# Swapping residues in a nanobody against HlyU

The target is the transcriptional activator HlyU from Pseudomonadota.

Target sequence: MTFDSVVPFREGKYLVSPLVRRTDAGCFAASVSIRSGQGSGTHDRVYRFEPRFSTPEGAQRFAAEQGRQWLLQRLAA

Starting nanobody, numbered sequentially rather than by an antibody scheme: QLQLVESGGGLVQAGGSMRLSCAASRNIADFIVGWHRQAPGKQRELVAKISSSGTYYADSVKGRFTISRDNTKNTVYLQMNSLKVEDTAVYYCAALDLNTDKDYWGQGTQVTVSS

Computed backbone of the complex, before any changes:
Amino acid sequence: MTFDSVVPFREGKYLVSPLVRRTDAGCFAASVSIRSGQGSGTHDRVYRFEPRFSTPEGAQRFAAEQGRQWLLQRLAA
Amino acid sequence: QLQLVESGGGLVQAGGSMRLSCAASRNIADFIVGWHRQAPGKQRELVAKISSSGTYYADSVKGRFTISRDNTKNTVYLQMNSLKVEDTAVYYCAALDLNTDKDYWGQGTQVTVSS
């Protein structure tokens, strides 16, 4: 049972999209797409992560968390 | 334009608790807000951050400090429990507008933890 089904979310100009891909070994890989801007000025960033997951829900939660941390890093230490 | 005003600092005994407030001059739903601190003779360091989707804590404060947000009051709080002398610093509120990537800083509030 999954407690959270994580869908794309927006904060300010940023759209964070968790991405999941099935691997050849039957596991799941996580990536996150971060899109900013509008129309022809749109920037897309895709980060691919090395951990593998036994379920697509696990990969999705991990990707969403990485996206949230990426946004938080916008405010410098 | 965003103005940030910190309050709640002062003197507290080690092991005590204190809550800092950061009042914003307008809605901060699309902002990241964070607390930084600077002890005398040291570099400023990040303490905690909050956005609409998540929080972050420095290792030195995990389990003792909690950042929270009240959007109806445009205010971010830092609840500080189990305070240590090492927590003595000027605490600064900072915010980044996720629409423009511009940042803003408050003037700071002194926290002094006595042994």
């Amino acid at each position: 049972m999954t407690f959270d089904s994580v869908v794309p979310f927006r904060e300010g100009k940023y759209l964070v999209s968790p991405l999941v891909r099935r691997t050849d070994a039957g596991c799941f890989a996580a990536s996150v797409s971060i899109r900013s801007g509008q129309g022809s000025g749109t920037h897309d960033r895709v980060y691919r992560f090395e951990p593998r997951f036994s379920t697509p829900e696990g990969a999705q939660r991990f990707a969403a968390e990485q996206g949230r941390q990426w946004l938080l890093q916008r405010l410098a230490a | 334009q965003l103005q940030l005003v910190e309050s709640g600092g002062g003197l507290v005994q080690a092991g005590g608790s204190m809550r800092l407030s950061c009042a914003a001059s307008r809605n901060i739903a699309d902002f990241i807000v964070g607390w930084h601190r600077q002890a005398p003779g040291k570099q400023r360091e990040l303490v905690a951050k909050i956005s609409s989707s998540g929080t972050y804590y420095a290792d030195s404060v995990k389990g003792r400090f909690t950042i929270s947000r009240d959007n109806t009051k445009n205010t971010v709080y830092l609840q500080m429990n189990s305070l240590k002398v090492e927590d003595t610093a000027v605490y600064y509120c900072a915010a980044l507008d996720l629409n423009t990537d511009k940042d803003y800083w408050g003037q700071g509030t002194q926290v002094t933890v006595s042994s």

Every structure and outcome here is a computational prediction, not a laboratory measurement.

## p.Asp103Gln

True or false: the p.Asp103Gln candidate and the starting nanobody bind about equally?

False; the candidate is predicted to bind better. In the binder's CDR3 loop, Asp103 has no stable partner. Gln103 rests against target Leu75 and Ala76 and hydrogen-bonds to the Ala76 backbone, plausibly because its longer, neutral side chain can donate a hydrogen bond. Binder Trp105 also replaces Leu46 against target Ala77. This candidate becomes the running best.

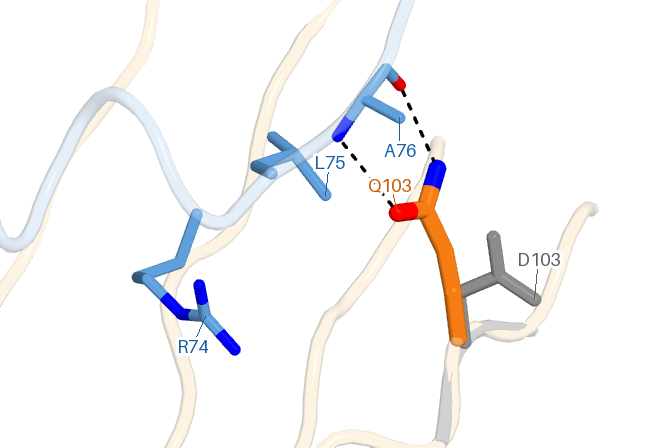
The p.Asp103Gln swap, with the old side chain in gray, the new one in orange, and target Arg74, Leu75 and Ala76 in blue. In every panel, a dashed line is a polar contact in that particular model; only those that persist from model to model count as bonds in the text.

## p.Ser53Tyr

Is it true that with p.Ser53Tyr, the nanobody no longer binds as well as the running best?

Yes, it is predicted to bind less well. In CDR2, binder Ser53 touches target Phe9 and Arg68 and hydrogen-bonds to Glu11 through both side chain and backbone. Tyrosine touches all three but bonds instead to target Arg68 and the Arg10 backbone. These bonds apparently do not make up for those to Glu11.

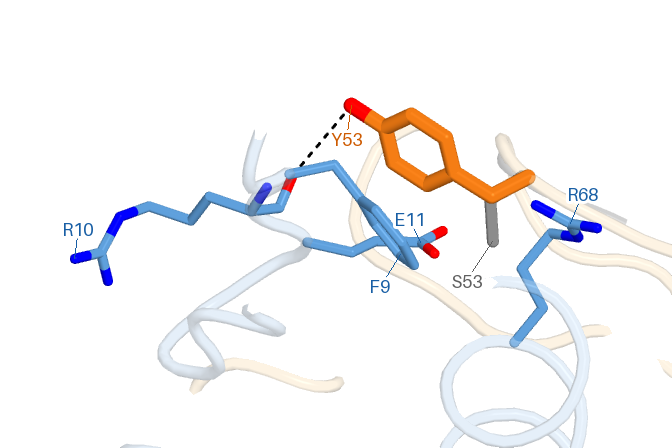
The p.Ser53Tyr swap beside target Phe9, Arg10, Glu11 and Arg68.

## p.Leu98Thr

Does p.Leu98Thr make the nanobody bind better?

No, predicted binding is far worse. Binder Leu98, in CDR3, lies against target Glu11 and Tyr14, and its backbone pairs with that of target Lys13. The threonine candidate cannot be placed reliably, so its contacts are unknown. A shorter, polar, beta-branched side chain may fail to supply leucine's packing.

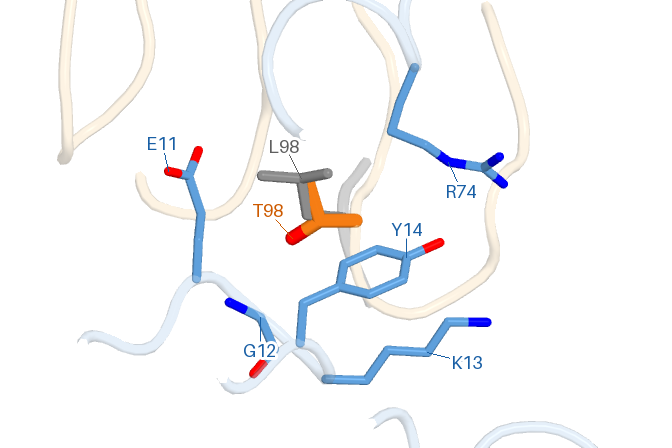
The p.Leu98Thr swap with target Glu11, Gly12, Lys13, Tyr14 and Arg74.

## p.Gly34Gln/p.Ser51Gly

What does p.Gly34Gln/p.Ser51Gly do to binding?

It greatly impairs predicted binding. In CDR1, binder Gly34 grazes target Leu75, whereas Gln34 finds no lasting partner. In CDR2, binder Ser51 hydrogen-bonds to target Glu11, which Gly51 only brushes. Binder Ile32 and His36 also lose contact with target Leu75. Crowding by glutamine or loss of the hydroxyl could be responsible; the two cannot be separated here.

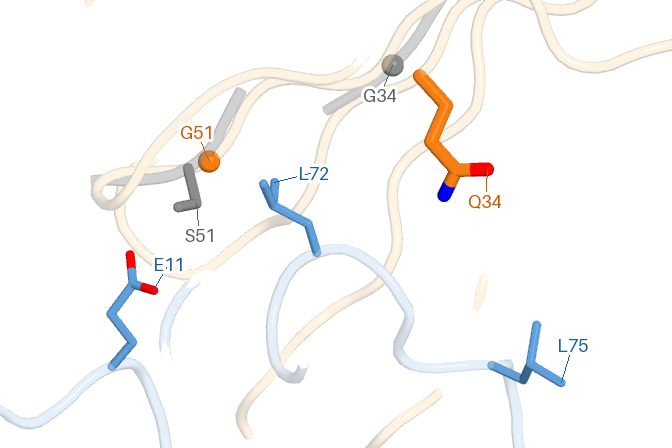
The p.Gly34Gln/p.Ser51Gly swaps with target Glu11, Leu72 and Leu75.

## p.Asp101Tyr

Would p.Asp101Tyr compromise the nanobody's hold on the target?

Yes, severely, according to the prediction. Binder Asp101, in CDR3, forms a salt bridge with target Lys13 and a hydrogen bond with Tyr14. With tyrosine, no trustworthy arrangement of the complex emerges. A bulky, neutral ring cannot keep the salt bridge, which suggests that the compact negative charge matters.

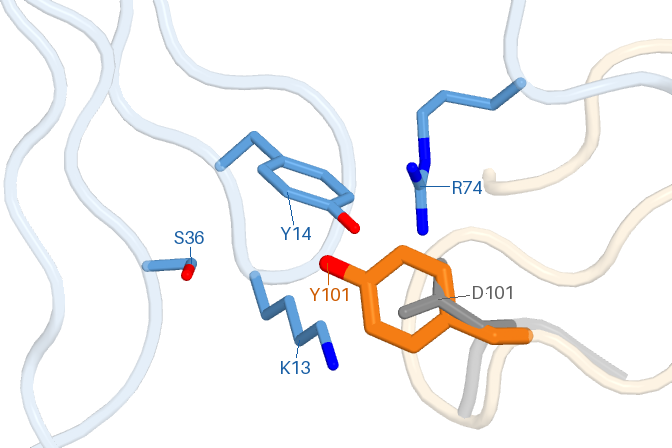
The p.Asp101Tyr candidate laid onto the earlier design's pose, with target Lys13, Tyr14, Ser36 and Arg74.

## p.Ser53Met

If we introduce p.Ser53Met, should we expect the binder to improve?

No, expect a steep decline. Methionine keeps serine's contacts with target Phe9 and Arg68 but merely leans on Glu11, where serine makes hydrogen bonds. Binder Lys49 also loses its bond to the target Leu75 backbone. As with tyrosine, extra bulk seems a poor exchange for a small hydroxyl group that suits the carboxylate.

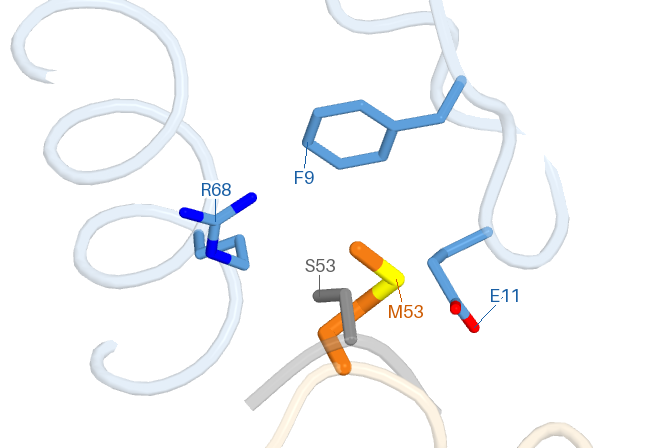
The p.Ser53Met swap near target Phe9, Glu11 and Arg68.

## p.Ile32Val

Do the p.Ile32Val candidate and the running best bind about equally?

No, the candidate is predicted to bind better. At this CDR1 position, both side chains sit against target Leu72 and Leu75. Elsewhere, binder Leu98 regains an earlier contact with target Arg74, and binder Ser52 trades a hydrogen bond to target Glu11 for packing. Valine is one carbon smaller and may let neighboring loops settle. It joins Gln103 in the running best.

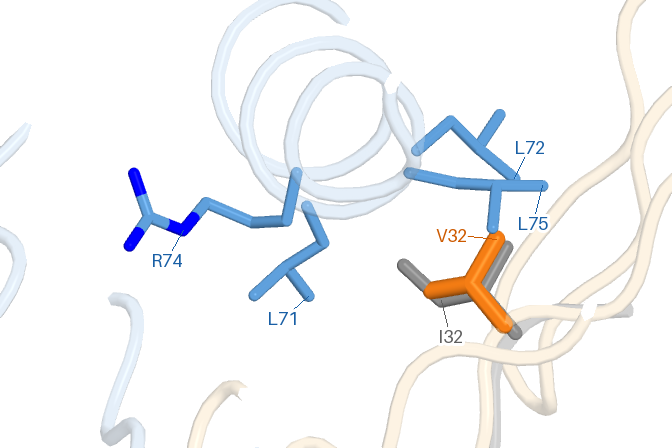
The p.Ile32Val swap with target Leu71, Leu72, Arg74 and Leu75.

## p.Gly54Ile

True or false: with p.Gly54Ile, binding falls short of the running best?

True, modelled binding is weaker. Binder Gly54, in CDR2, only skims target Arg68 and Leu72, while isoleucine presses against both and against Gln69. However, the backbone of binder Ser53 loses its hydrogen bond to target Glu11. The large, branched side chain may gain its contacts by displacing the loop.

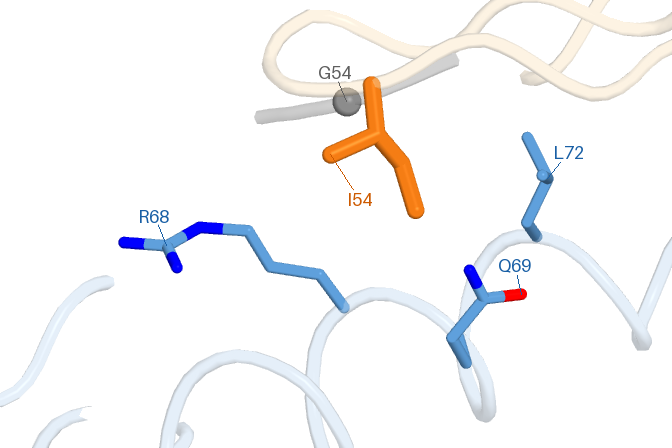
The p.Gly54Ile swap beside target Arg68, Gln69 and Leu72.

## p.Val32Ile/p.Leu96Asp

Does p.Val32Ile/p.Leu96Asp strengthen binding?

No, it is predicted to weaken it. In CDR3, binder Leu96 lies against target Arg74 and Leu75; aspartate still touches Leu75 and forms a salt bridge with Arg74. Binder Ile32 meets target Leu71 and Leu72, giving up valine's contact with Leu75. The new charge pair does not rescue the candidate, but because a helpful swap is also undone, aspartate alone cannot be blamed.

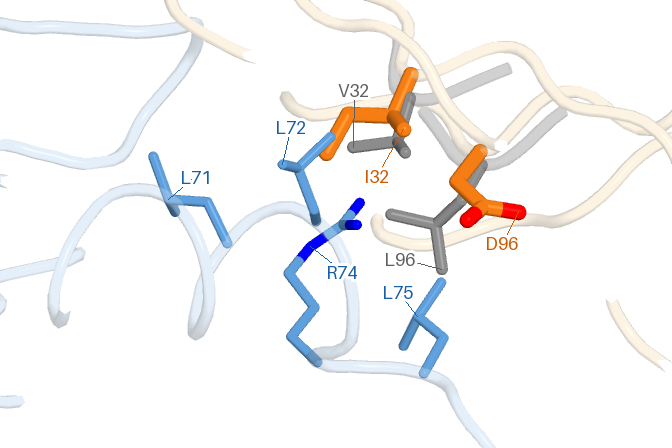
The p.Val32Ile/p.Leu96Asp swaps with target Leu71, Leu72, Arg74 and Leu75.

## p.Asp30Gly/p.Thr55Ile

How does p.Asp30Gly/p.Thr55Ile affect binding?

It has essentially no predicted effect. In CDR1, binder Asp30 touches target Gly12 and bonds to its backbone; glycine does neither. In CDR2, binder residue 55 stays at the fringe of target Gln69 and Leu72. Binder Asn99 also loses its bond to the target Lys13 backbone. Both bonds look dispensable, unless the swaps offset each other. Neither swap is kept.

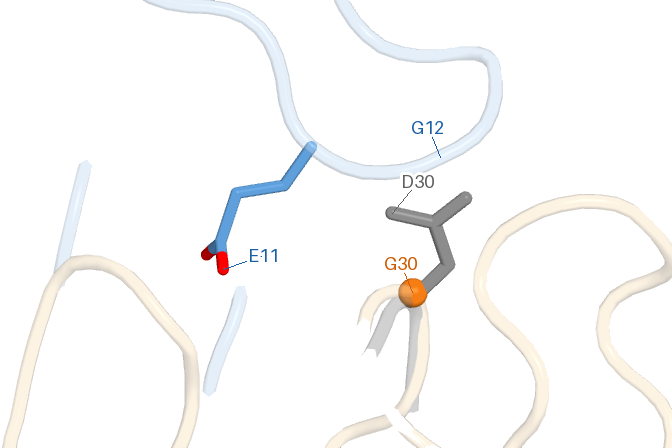
The p.Asp30Gly swap near target Glu11 and Gly12.

## p.Gln103Val

Is p.Gln103Val likely to loosen the nanobody's hold?

Yes, the predicted hold is much weaker. Binder Gln103 contacts target Leu75 and bonds to the Ala76 backbone, whereas the valine candidate has no dependable pose. Valine's side chain cannot make that bond, but the starting aspartate lacks it too, so valine's branched, nonpolar shape may add a penalty of its own.

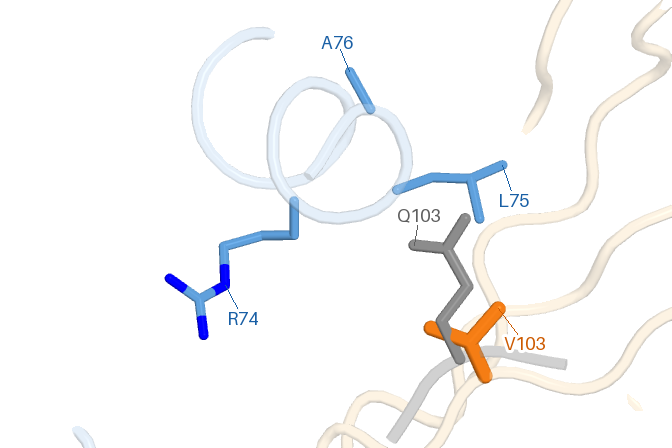
The p.Gln103Val swap with target Arg74, Leu75 and Ala76.

## p.Asn99Gln

Should we expect an improvement from p.Asn99Gln?

No, expect a large decline. In CDR3, glutamine keeps asparagine's contact with target Gly12 but not its bond to the Lys13 backbone. Binder Asp30 also loses its bond to target Gly12. Both bonds vanish harmlessly in p.Asp30Gly/p.Thr55Ile, so the longer side chain's fit may be the greater problem.

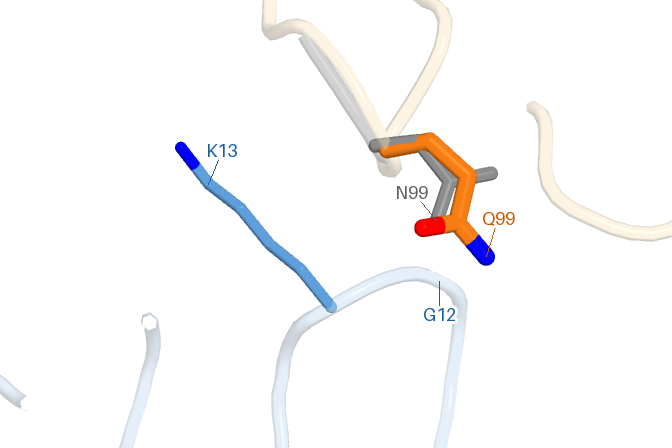
The p.Asn99Gln swap beside target Gly12 and Lys13.

## p.Ser51Tyr/p.Ser53Thr

True or false: p.Ser51Tyr/p.Ser53Thr binds about as well as the running best?

False; computed binding is far worse. In the running best, binder Ser51 lightly touches target Glu11 and Leu72, while binder Ser53 hydrogen-bonds to Glu11. The candidate's placement is too uncertain to read contacts from. The tyrosine ring, threonine's extra methyl group or both might crowd CDR2.

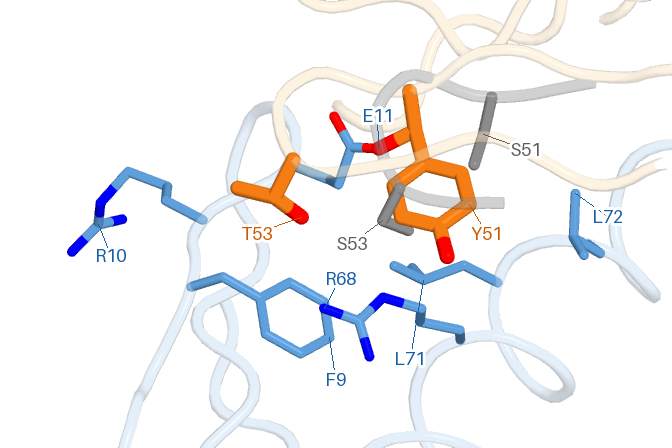
The p.Ser51Tyr/p.Ser53Thr swaps with target Phe9, Arg10, Glu11, Arg68, Leu71 and Leu72.

## p.Ser51Leu/p.Ser53Ala

Is it true that p.Ser51Leu/p.Ser53Ala binds less well than the running best?

Yes, predicted binding drops. Binder Leu51 gains packing against target Glu11, Leu71 and Leu72, but binder Ala53 keeps none of serine's contacts. Binder Asp30 also ends up near the like charge of target Glu11. These costs may outweigh the added hydrophobic contact, although neither swap is tested alone.

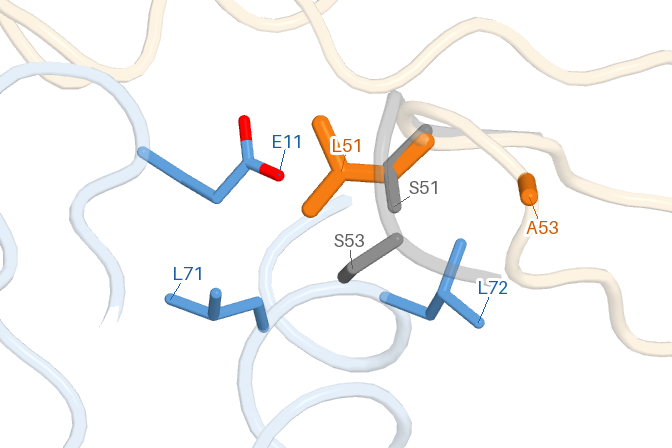
The p.Ser51Leu/p.Ser53Ala swaps, with the old binder laid onto the new pose, near target Glu11, Leu71 and Leu72.

## p.Thr55Ser

Does p.Thr55Ser make binding any better?

No, predicted binding stays about the same. Threonine and serine alike only graze target Gln69 and Leu72, so the lost methyl group probably contributes little at this edge of the interface. The running best keeps Thr55.

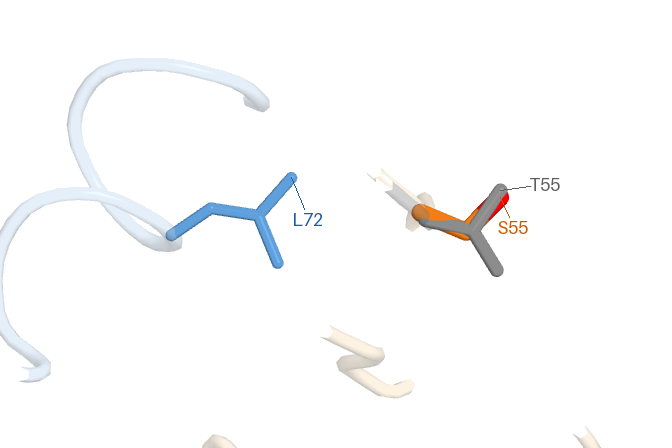
The p.Thr55Ser swap near target Leu72.

## p.Ala95Leu

What is the effect of p.Ala95Leu on binding?

It sharply impairs modelled binding. At the base of CDR3, both side chains make only glancing contact with target Leu75, and binder Ser53 even gains a backbone hydrogen bond to target Arg68. The contacts do not explain the result; leucine may fit poorly within the nanobody itself.

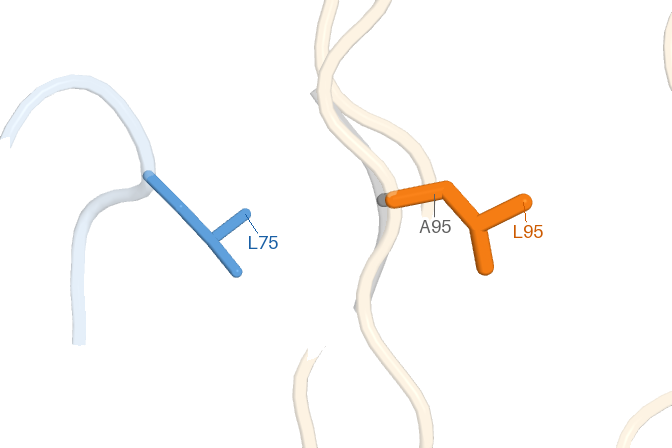
The p.Ala95Leu swap beside target Leu75.

## p.Ala95Leu/p.Asn99Gln

Would p.Ala95Leu/p.Asn99Gln compromise the hold on the target?

Yes, a much poorer hold is predicted. Binder Leu95, like alanine, scarcely reaches target Leu75. Binder Gln99 still touches target Gly12 but lacks asparagine's bond to the Lys13 backbone. Each swap is very costly alone, and neither rescues the other.

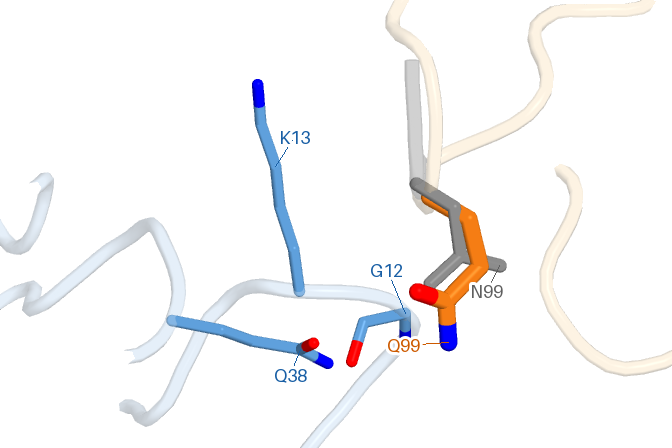
The p.Asn99Gln swap with target Gly12, Lys13 and Gln38.

## p.Ser52Arg/p.Gly54Ala

If we introduce p.Ser52Arg/p.Gly54Ala, should the binder improve?

Yes, improvement is expected. In CDR2, binder Arg52 keeps serine's packing against target Glu11 but not its backbone hydrogen bond. Its positive charge may suit that glutamate, though no salt bridge appears. Binder Ala54 nestles against target Arg68 and Leu72, which glycine hardly reaches, perhaps filling a space too small for isoleucine. Neither swap can take sole credit, and both enter the running best.

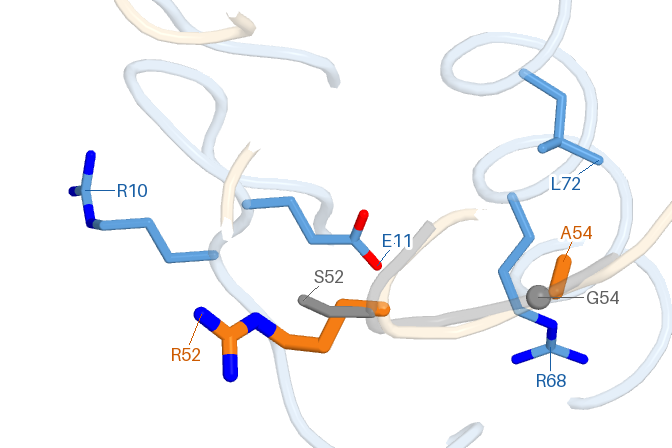
The p.Ser52Arg/p.Gly54Ala swaps with target Arg10, Glu11, Arg68 and Leu72.

## p.Ile32Val/p.Ser52Arg/p.Gly54Ala/p.Asp103Gln

The best design overall carries these four swaps. It is predicted to bind far better than the starting nanobody, and its interface is modelled with confidence.

Final sequence: QLQLVESGGGLVQAGGSMRLSCAASRNIADFVVGWHRQAPGKQRELVAKISRSATYYADSVKGRFTISRDNTKNTVYLQMNSLKVEDTAVYYCAALDLNTDKQYWGQGTQVTVSS

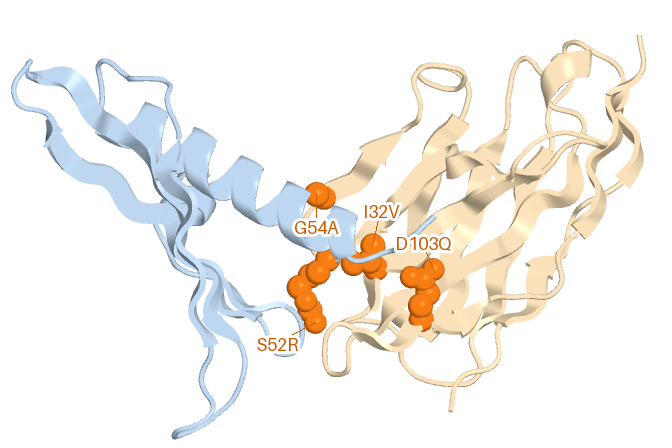
The whole final complex, with the target in pale blue, the binder in pale orange and the side chains that differ from the start as orange spheres.

## What HlyU wants from a binder

Along the target's Glu11 to Tyr14 stretch, the predictions favor a close chemical fit: binder Ser53 for hydrogen bonds to target Glu11, binder Leu98 for packing and backbone pairing, and binder Asp101 for a salt bridge with target Lys13. At binder position 99, they prefer asparagine to glutamine.

Around target Leu72 and Leu75, they favor modest hydrophobic side chains, with binder Val32 alongside the retained Leu96, while binder Lys49 bonds to the target backbone. Binder Gln103 supplies an amide that reaches target Ala76. Binder Arg52 and Ala54 are favored as a pair, and positions 30 and 55 appear tolerant.

The predictions argue against bulky side chains at binder positions 53, 54 and 95, and against threonine at 98, tyrosine at 101 and valine at 103. They favor small additions that preserve the hydrogen bonds between binder Ser53 and target Glu11 over extra packing gained at their expense.